A leucine on a helix near the end of a GNAT-family acetyltransferase from Listeria grayi lies in the middle of this binding site, with other nonpolar side chains beside it and charged ones around the rim. The binder is a 115-residue nanobody, numbered sequentially rather than by an antibody scheme. Every structure and outcome here is a computer prediction, with no laboratory measurement behind it.

The target sequence is: MEFREAANKIYVVNDSGETIGTASLSFPKPDIFTIDSVVVVEAARGRGLAAKLVELSVIRAIREEKKIVPVCSYAVAQFEKRTDYQLVEAAHL

The starting nanobody is: EVQLVESGGGLVQTGDSLRLSCAASGSISSKYPAAWFRQAPGKQRELVARVASRGRASYADFAKVRFTISRDTAKQTVYLQMSSLRPEDTAVYYCAVMNLYGSYWGQGTQVTVSS

In silico complex, binder last:
């Protein structure tokens, strides 16, 4: 399995190169992006891939000096669960 | 990779001021966000104040008026200036930083405010 990054998404492929999970991002402002969806194919669920996709989005925010607004319910739950993610969460838009 | 050591806590009276310090030993840059959290017994750890990579500070509602976060990049130190302390501010205060490798937490410094 390999995690990859594109302009508006972070995604994971299997050994055959098939996409099995995606975090879709939007960039409404130069210093903020949103996590709009986190989807993992049914056959790949239960491996922590969705949580890893959110973690990699947080690392991207650090690298790009941006903050995150979690939009989709999975991302919202991860930001409520992970206290450290509050360091990059957008609070005053 | 980064070690954080908090100091400046102690036992004080209602109305007193304290300055907490968080010294980093390791590679910490003004480009990385830093924050103070606190945790009272039986409660979840909560954000007190945060300073962003570009120096912008933000605060929890309870802290906005009474607390100030600052960063001294030359000393690799993050501060929390607390004034007008109240018994409900009693907690262990933790410093946190995130970089590209993850998040780092100090061991905490106890602040106890007596009435």
């Amino acid at each position: 399995m390999e995690f990859r990054e594109a302009a508006n998404k972070i995604y994971v492929v299997n050994d055959s190169g098939e996409t099995i999970g995606t975090a879709s991002l939007s960039f409404p402002k130069p210093d903020i992006f949103t996590i709009d969806s986190v989807v993992v194919v049914e056959a790949a669920r239960g491996r922590g891939l969705a949580a890893k996709l959110v973690e990699l989005s947080v690392i991207r925010a650090i690298r790009e000096e941006k903050k995150i607004v979690p939009v989709c319910s999975y991302a919202v739950a991860q930001f409520e669960k992970r206290t450290d993610y509050q360091l990059v969460e957008a609070a005053h838009l | 990779e980064v070690q954080l050591v908090e100091s400046g806590g102690g036992l004080v009276q209602t109305g007193d001021s304290l300055r907490l310090s968080c010294a980093a030993s390791g590679s910490i840059s003004s480009k990385y966000p830093a924050a103070w959290f606190r945790q009272a017994p039986g409660k979840q750890r909560e954000l007190v104040a945060r300073v962003a990579s570009r120096g912008r500070a933000s605060y929890a509602d309870f802290a906005k008026v009474r607390f100030t976060i600052s960063r001294d990049t030359a000393k690799q130190t993050v501060y929390l200036q607390m004034s007008s302390l109240r018994p409900e501010d009693t907690a262990v205060y933790y410093c946190a930083v995130m970089n590209l490798y993850g998040s780092y937490w100090g061991q905490g410094t106890q602040v106890t405010v007596s009435s």

At the outset, the binder's Pro33, Ala35, Phe37, Arg50 and Met98 surround that leucine, the target's Leu87. Each variant is built on and compared with the best design so far, called the incumbent.

## Moving an arginine in CDR2

Is the S53R, R54S variant predicted to strengthen or weaken binding to the target? It is predicted to weaken it greatly. In the incumbent, the binder's Ser53 rests against the target's Glu65, and Arg54 forms a salt bridge with the same glutamate. Shifting the arginine by one place preserves the loop's charge, but the variant has no reliable docked structure to show which change is responsible.

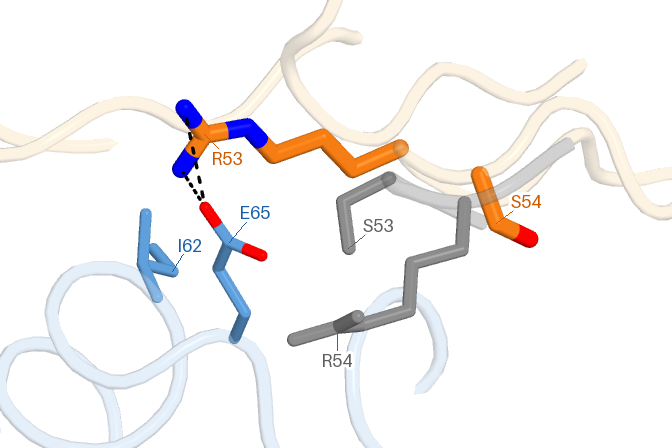
S53R and R54S are shown near the target's Ile62 and Glu65, with old side chains in gray, new ones in orange and target residues in blue. Dashes in these pictures mark polar contacts in a single prediction; only those that persist from model to model count as bonds in the text.

## Two alanines

Is the A35F, A96K variant predicted to bind more strongly? No, it appears to bind far more weakly. The binder's Ala35 in CDR1 sits against the target's Leu87, which Ala96 in CDR3 just grazes. No dependable arrangement emerges for the variant. A phenyl ring may crowd the leucine, and a lysine's charge may be costly to bury beside it.

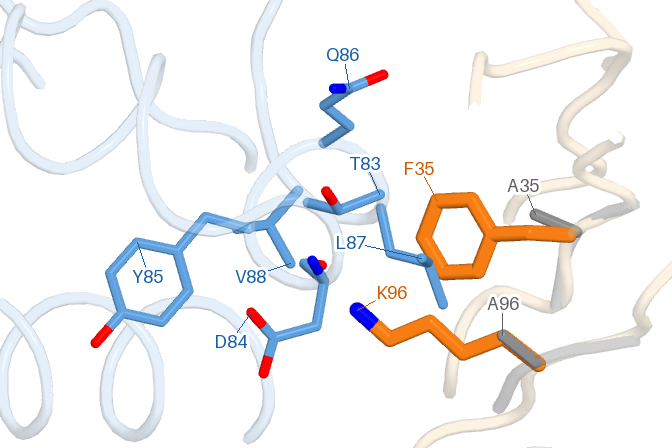
A35F and A96K are laid onto the earlier design's pose beside the target's Thr83 through Val88.

## The proline in CDR1

In deciding what to keep, should we expect P33I to bind worse than the incumbent? No, it should bind better. The binder's Pro33 touches the target's Ile62 and Leu87; isoleucine keeps both and reaches Val88, probably filling this nonpolar patch more completely.

Nearby, the binder's Lys31 gains a hydrogen bond to the target's Arg63 backbone, while Arg50 gains one to the Leu87 backbone and eases its like-charge approach to Lys67. The binder's Tyr32 loosens from Ile62, and Met98 from Leu87. P33I is carried forward.

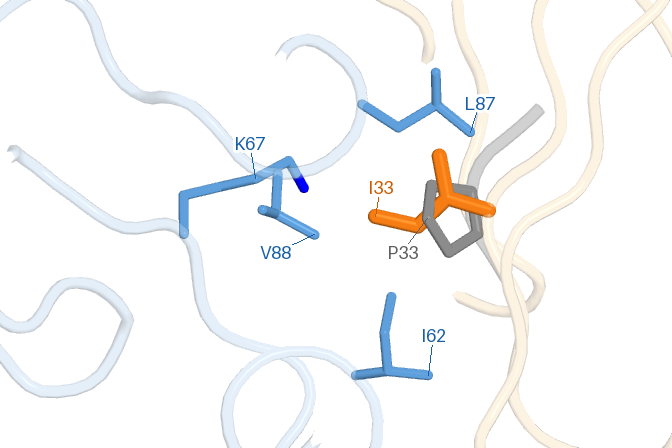
P33I is shown with the target's Ile62, Lys67, Leu87 and Val88.

## Three aromatic side chains

Are I33W, R50W and S103Y together predicted to strengthen or weaken binding? They are predicted to weaken it severely. Besides replacing the binder's Ile33, they remove Arg50 in CDR2, which hydrogen-bonds to the target's backbone at Gln86, Leu87 and Glu89, and Ser103 in CDR3, which hydrogen-bonds to the target's Asp84. The variant cannot be placed with confidence, and any of the three rings could be disruptive.

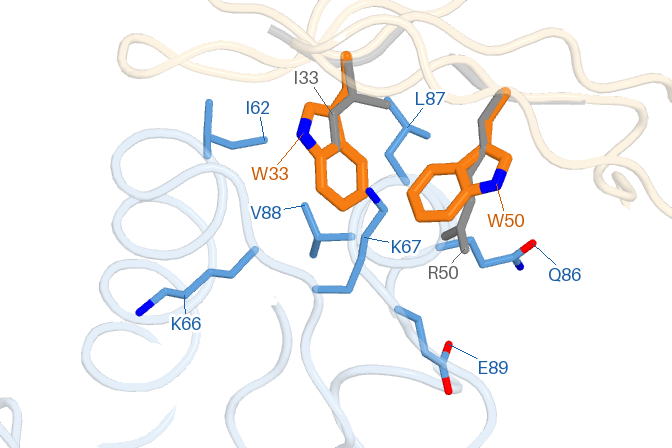
R50W and I33W are laid onto the earlier design's pose near the target's Ile62, Lys67 and Gln86 through Glu89.

## Tryptophan at position 33

Is I33W alone predicted to bind more strongly? No, it appears much weaker. The binder's new tryptophan still meets the target's Leu87 and Val88, but trades Ile62 for Lys67. The binder's Arg50 also comes close to that lysine's like charge again. The ring seems too broad for the space isoleucine fills, and this change could by itself account for the previous result.

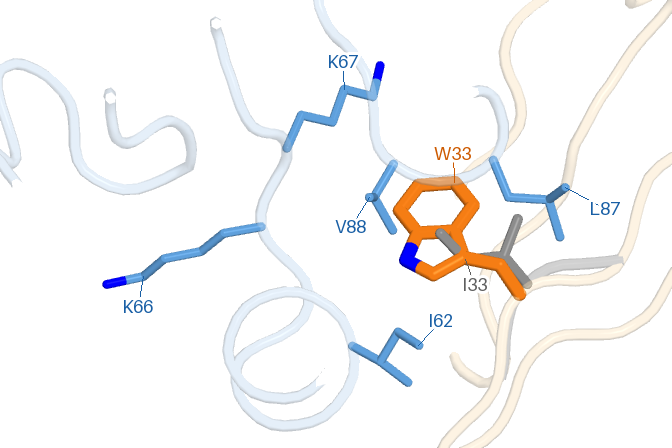
I33W is shown among the target's Ile62, Lys66, Lys67, Leu87 and Val88.

## Two positive charges and a tyrosine

Should the K31A, Y32L, R50W variant bind worse than the incumbent? Yes, far worse by prediction. The binder's Lys31 bonds to the target's Arg63 backbone and leans on Arg63 and Glu65, while Tyr32 only brushes Ile62. Alanine cannot donate the lysine's hydrogen bond, and tryptophan is unlikely to reproduce those of the binder's Arg50. These losses are plausible causes, though no trustworthy structure is available to check them.

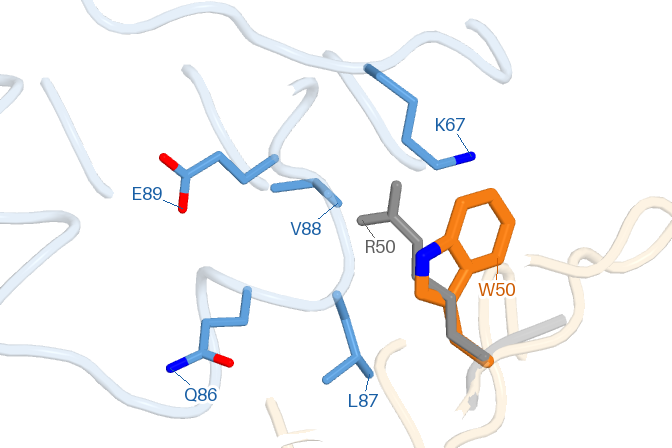
R50W is laid onto the earlier design's pose beside the target's Lys67 and Gln86 through Glu89.

## Methionine and phenylalanine

Is the I33M, N99F variant predicted to strengthen or weaken binding? It is predicted to weaken it sharply. The binder's branched Ile33 becomes a longer, more flexible chain, and Asn99 in CDR3, which skims the target's Ile62, becomes a ring. Either might upset the fit around Ile62, but the modelled complex is too uncertain to say.

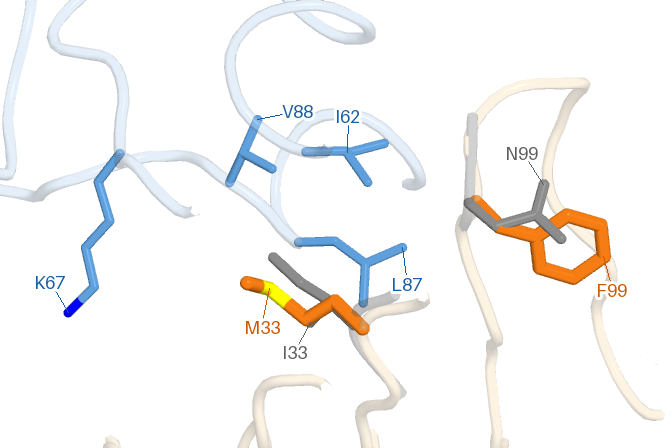
I33M and N99F are shown with the target's Ile62, Lys67, Leu87 and Val88.

## An amide at position 103

Is S103N predicted to bind more strongly? No, it appears to bind far more weakly. Like serine, the binder's new asparagine touches and hydrogen-bonds to the target's Asp84. However, the binder's Met98 loses the target's Tyr85, and framework Trp105 loses Thr83. The larger side chain may nudge its neighbours away, although these small differences do not fully explain so large a drop.

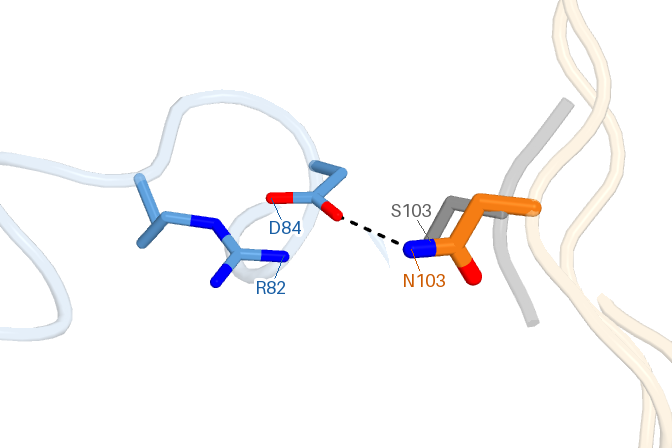
S103N is shown with the target's Arg82 and Asp84.

## The arginines at 54 and 56

Should we expect R54S with R56K to bind worse than the incumbent? No, it should bind better. The binder's Arg54 gives up its salt bridge to the target's Glu65, and the serine finds no lasting partner. The binder's Arg56 has none either, and its replacement lysine only grazes the target's Asp31.

These contacts do not explain the gain. They do show that the salt bridge is dispensable here, which casts suspicion on S53R in the earlier pairing with R54S. Both R54S and R56K are kept.

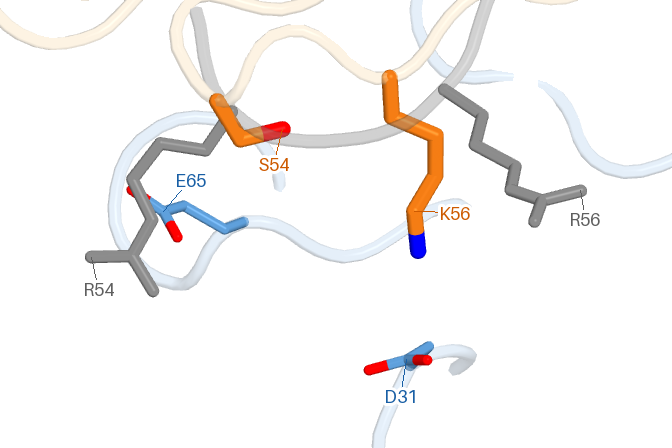
R54S and R56K are shown with the target's Asp31 and Glu65.

## Neighbours in CDR1

Is the K31N, Y32L variant predicted to strengthen or weaken binding? It is predicted to weaken it substantially. At binder position 31, asparagine loses the hydrogen bond to the target's Arg63 backbone and only skims Ile62, Arg63 and Glu65. Leu32 is as marginal a contact as the tyrosine it replaces. The binder's Ser53 gains a hydrogen bond to Glu65, but Ile33 loses the target's Val88. Either the lysine's reach or the tyrosine's support of the loop may matter.

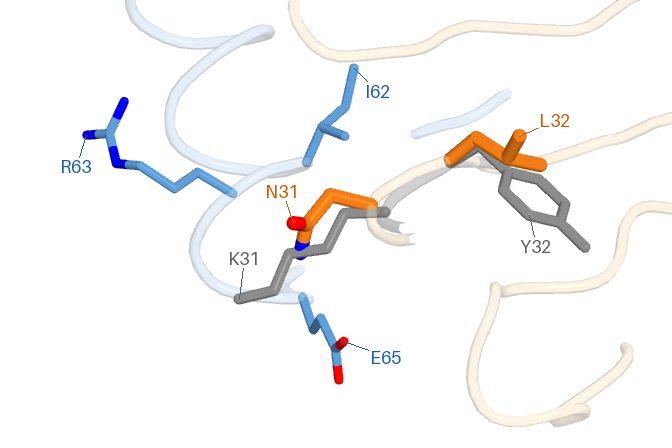
K31N and Y32L are shown with the target's Ile62, Arg63 and Glu65.

## Valine and tyrosine

Is the K56V, L100Y variant predicted to bind more strongly? No, it appears weaker. The binder's Val56 drops the faint contact with the target's Asp31. In CDR3, Leu100 lies against the target's Ile62 and Arg63; tyrosine trades Ile62 for Ile59 and adds a hydrogen bond to Arg63. That bond apparently fails to repay what the pair gives up.

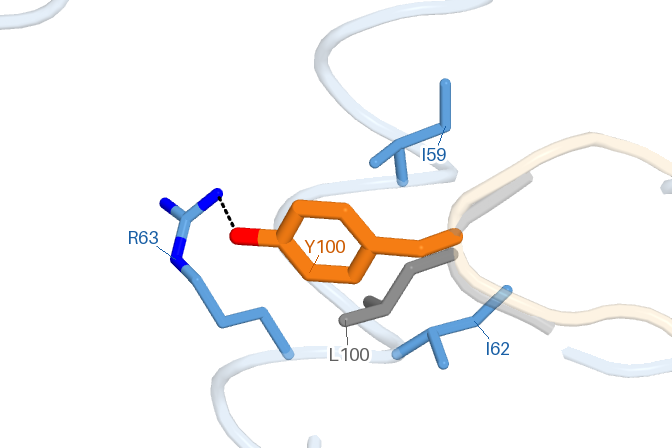
L100Y is shown with the target's Ile59, Ile62 and Arg63.

## A ring and two charges

Should the A52F, S58D, L100K variant bind worse than the incumbent? No, it is expected to bind better. The binder's Ala52 and Ser58, both in CDR2, have no stable target contacts. Phe52 now lies against the target's Glu65 and Lys66, whose carbon segments can support a ring, and the binder's Asp58 forms a salt bridge with the target's Lys67. The binder's Lys100 leaves Ile62 and Arg63 for Ile59.

The binder's Ser54 and Lys56 also begin hydrogen-bonding to Glu65. In exchange, its Phe37 loses the target's Thr83, and Arg50 loses its Gln86 bond and its packing against Leu87. A better-seated CDR2 plausibly outweighs these losses, though the comparison cannot divide the credit. All three changes are kept.

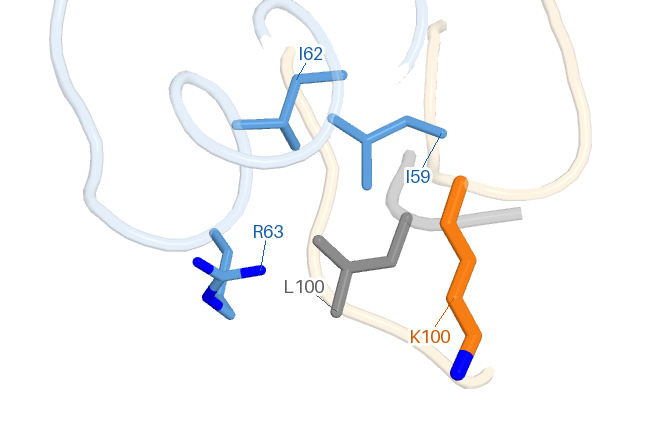
L100K is shown with the target's Ile59, Ile62 and Arg63.

## Positions 32, 52 and 54

Is the Y32F, F52L, S54N variant predicted to strengthen or weaken binding? It is predicted to weaken it greatly. The binder's Phe32 brushes the target's Ile62 much as tyrosine does, but Leu52 only grazes Lys66 and Lys67. The binder's Asn54 and Lys56 lack the incumbent's hydrogen bonds to the target's Glu65. In CDR3, Met98 loses the target's Val88 and Lys100 loses Ile59, while framework Trp105 regains Thr83. The pattern suggests that CDR2 is lifting away.

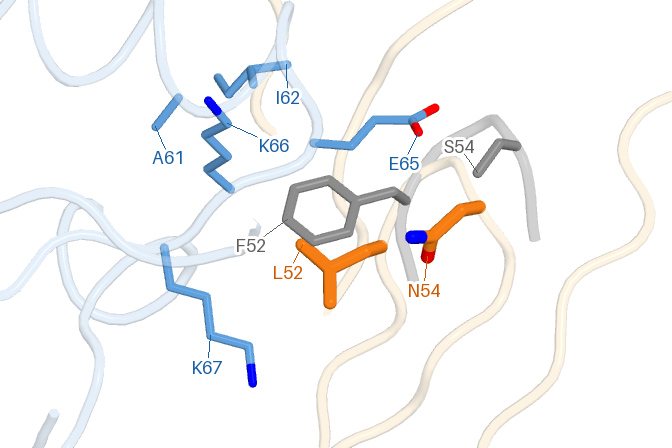
F52L and S54N are shown with the target's Ala61, Ile62, Glu65, Lys66 and Lys67.

## Threonine and glutamate

Is the S53T, N99E variant predicted to bind more strongly? No, it appears comparable. The binder's Thr53 turns serine's light touch on the target's Glu65 into a hydrogen bond, while Glu99 skims Ile62 as asparagine does. The binder's Arg50 regains the target's Gln86 backbone and Trp105 regains Thr83, but Lys31 lets go of Arg63. Gains and losses seem to cancel, and the incumbent stays.

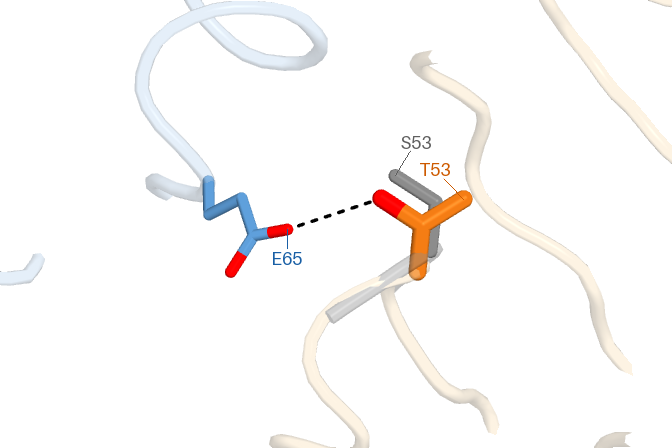
S53T is shown with the target's Glu65.

## Rings at 32 and 54

Should we expect Y32W with S54Y to bind worse than the incumbent? Yes, it is predicted to be worse. The binder's Trp32 makes no lasting target contact. Tyr54 rests on the target's Glu65 without serine's hydrogen bonds, and the binder's Lys56 loses its bond there too. The binder's Ile33 and Met98 slip from the target's Ile62 and Tyr85, respectively. Arg50 and Trp105 of the binder recover some contacts, apparently too little to compensate.

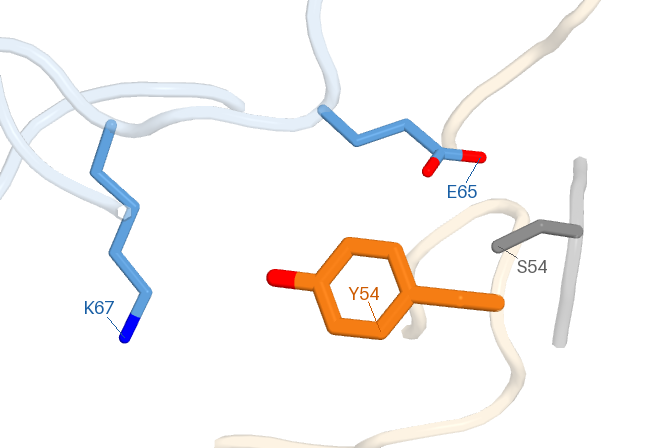
S54Y is shown with the target's Glu65 and Lys67.

## Leucine at position 52

Is F52L alone predicted to strengthen or weaken binding? It is predicted to weaken it a great deal. Where the binder's Phe52 covers the target's Glu65 and Lys66, leucine holds no stable contact. The binder's Ser54 loses its hydrogen bonds to Glu65, and Lys31 stops leaning on Arg63, although Phe37 and Arg50 recover earlier contacts. This single change suggests that the ring both supplies contact area and positions the rest of CDR2.

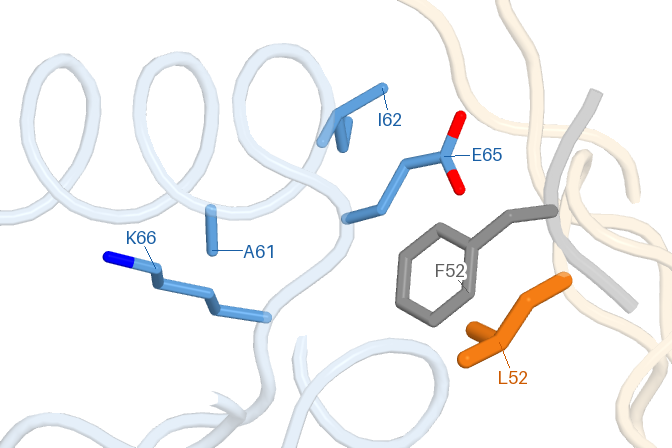
F52L is shown with the target's Ala61, Ile62, Glu65 and Lys66.

## What the target favors

The best design carries P33I, A52F, R54S, R56K, S58D and L100K. It has a confidently modelled interface and is predicted to bind far better than the starting nanobody.

Its sequence is: EVQLVESGGGLVQTGDSLRLSCAASGSISSKYIAAWFRQAPGKQRELVARVFSSGKADYADFAKVRFTISRDTAKQTVYLQMSSLRPEDTAVYYCAVMNKYGSYWGQGTQVTVSS

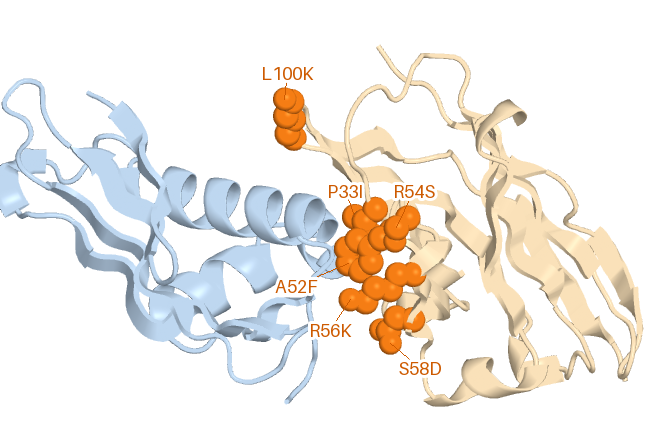
The whole final complex is shown with the target in pale blue, the binder in pale orange and side chains that differ from the start as orange spheres.

The predictions favor closely fitted nonpolar side chains over the target's Ile62, Leu87 and Val88. On the binder, that means isoleucine at 33, supported by Ala35, Phe37, Ala96, Met98 and Trp105. They also favor phenylalanine at binder position 52 against the target's Glu65 and Lys66, and a small serine at 103 facing Asp84. Positions 33, 52 and 103 have the firmest evidence, since each is tested alone.

The polar preferences are less certain because they come from grouped changes. The best design uses its Lys31 and Arg50 to reach the target's backbone, Ser54 and Lys56 to hold Glu65, and Asp58 to pair with Lys67. Its Lys100, against the target's Ile59, has no established benefit of its own.

The predictions argue against tryptophan at binder position 33, leucine at 52 and asparagine at 103, and suggest caution about enlarging the alanines beside the target's Leu87 or replacing the binder's Arg50. Overall, they favor side chains that fit without displacing their neighbours, since an extra hydrogen bond alone does not ensure stronger predicted binding.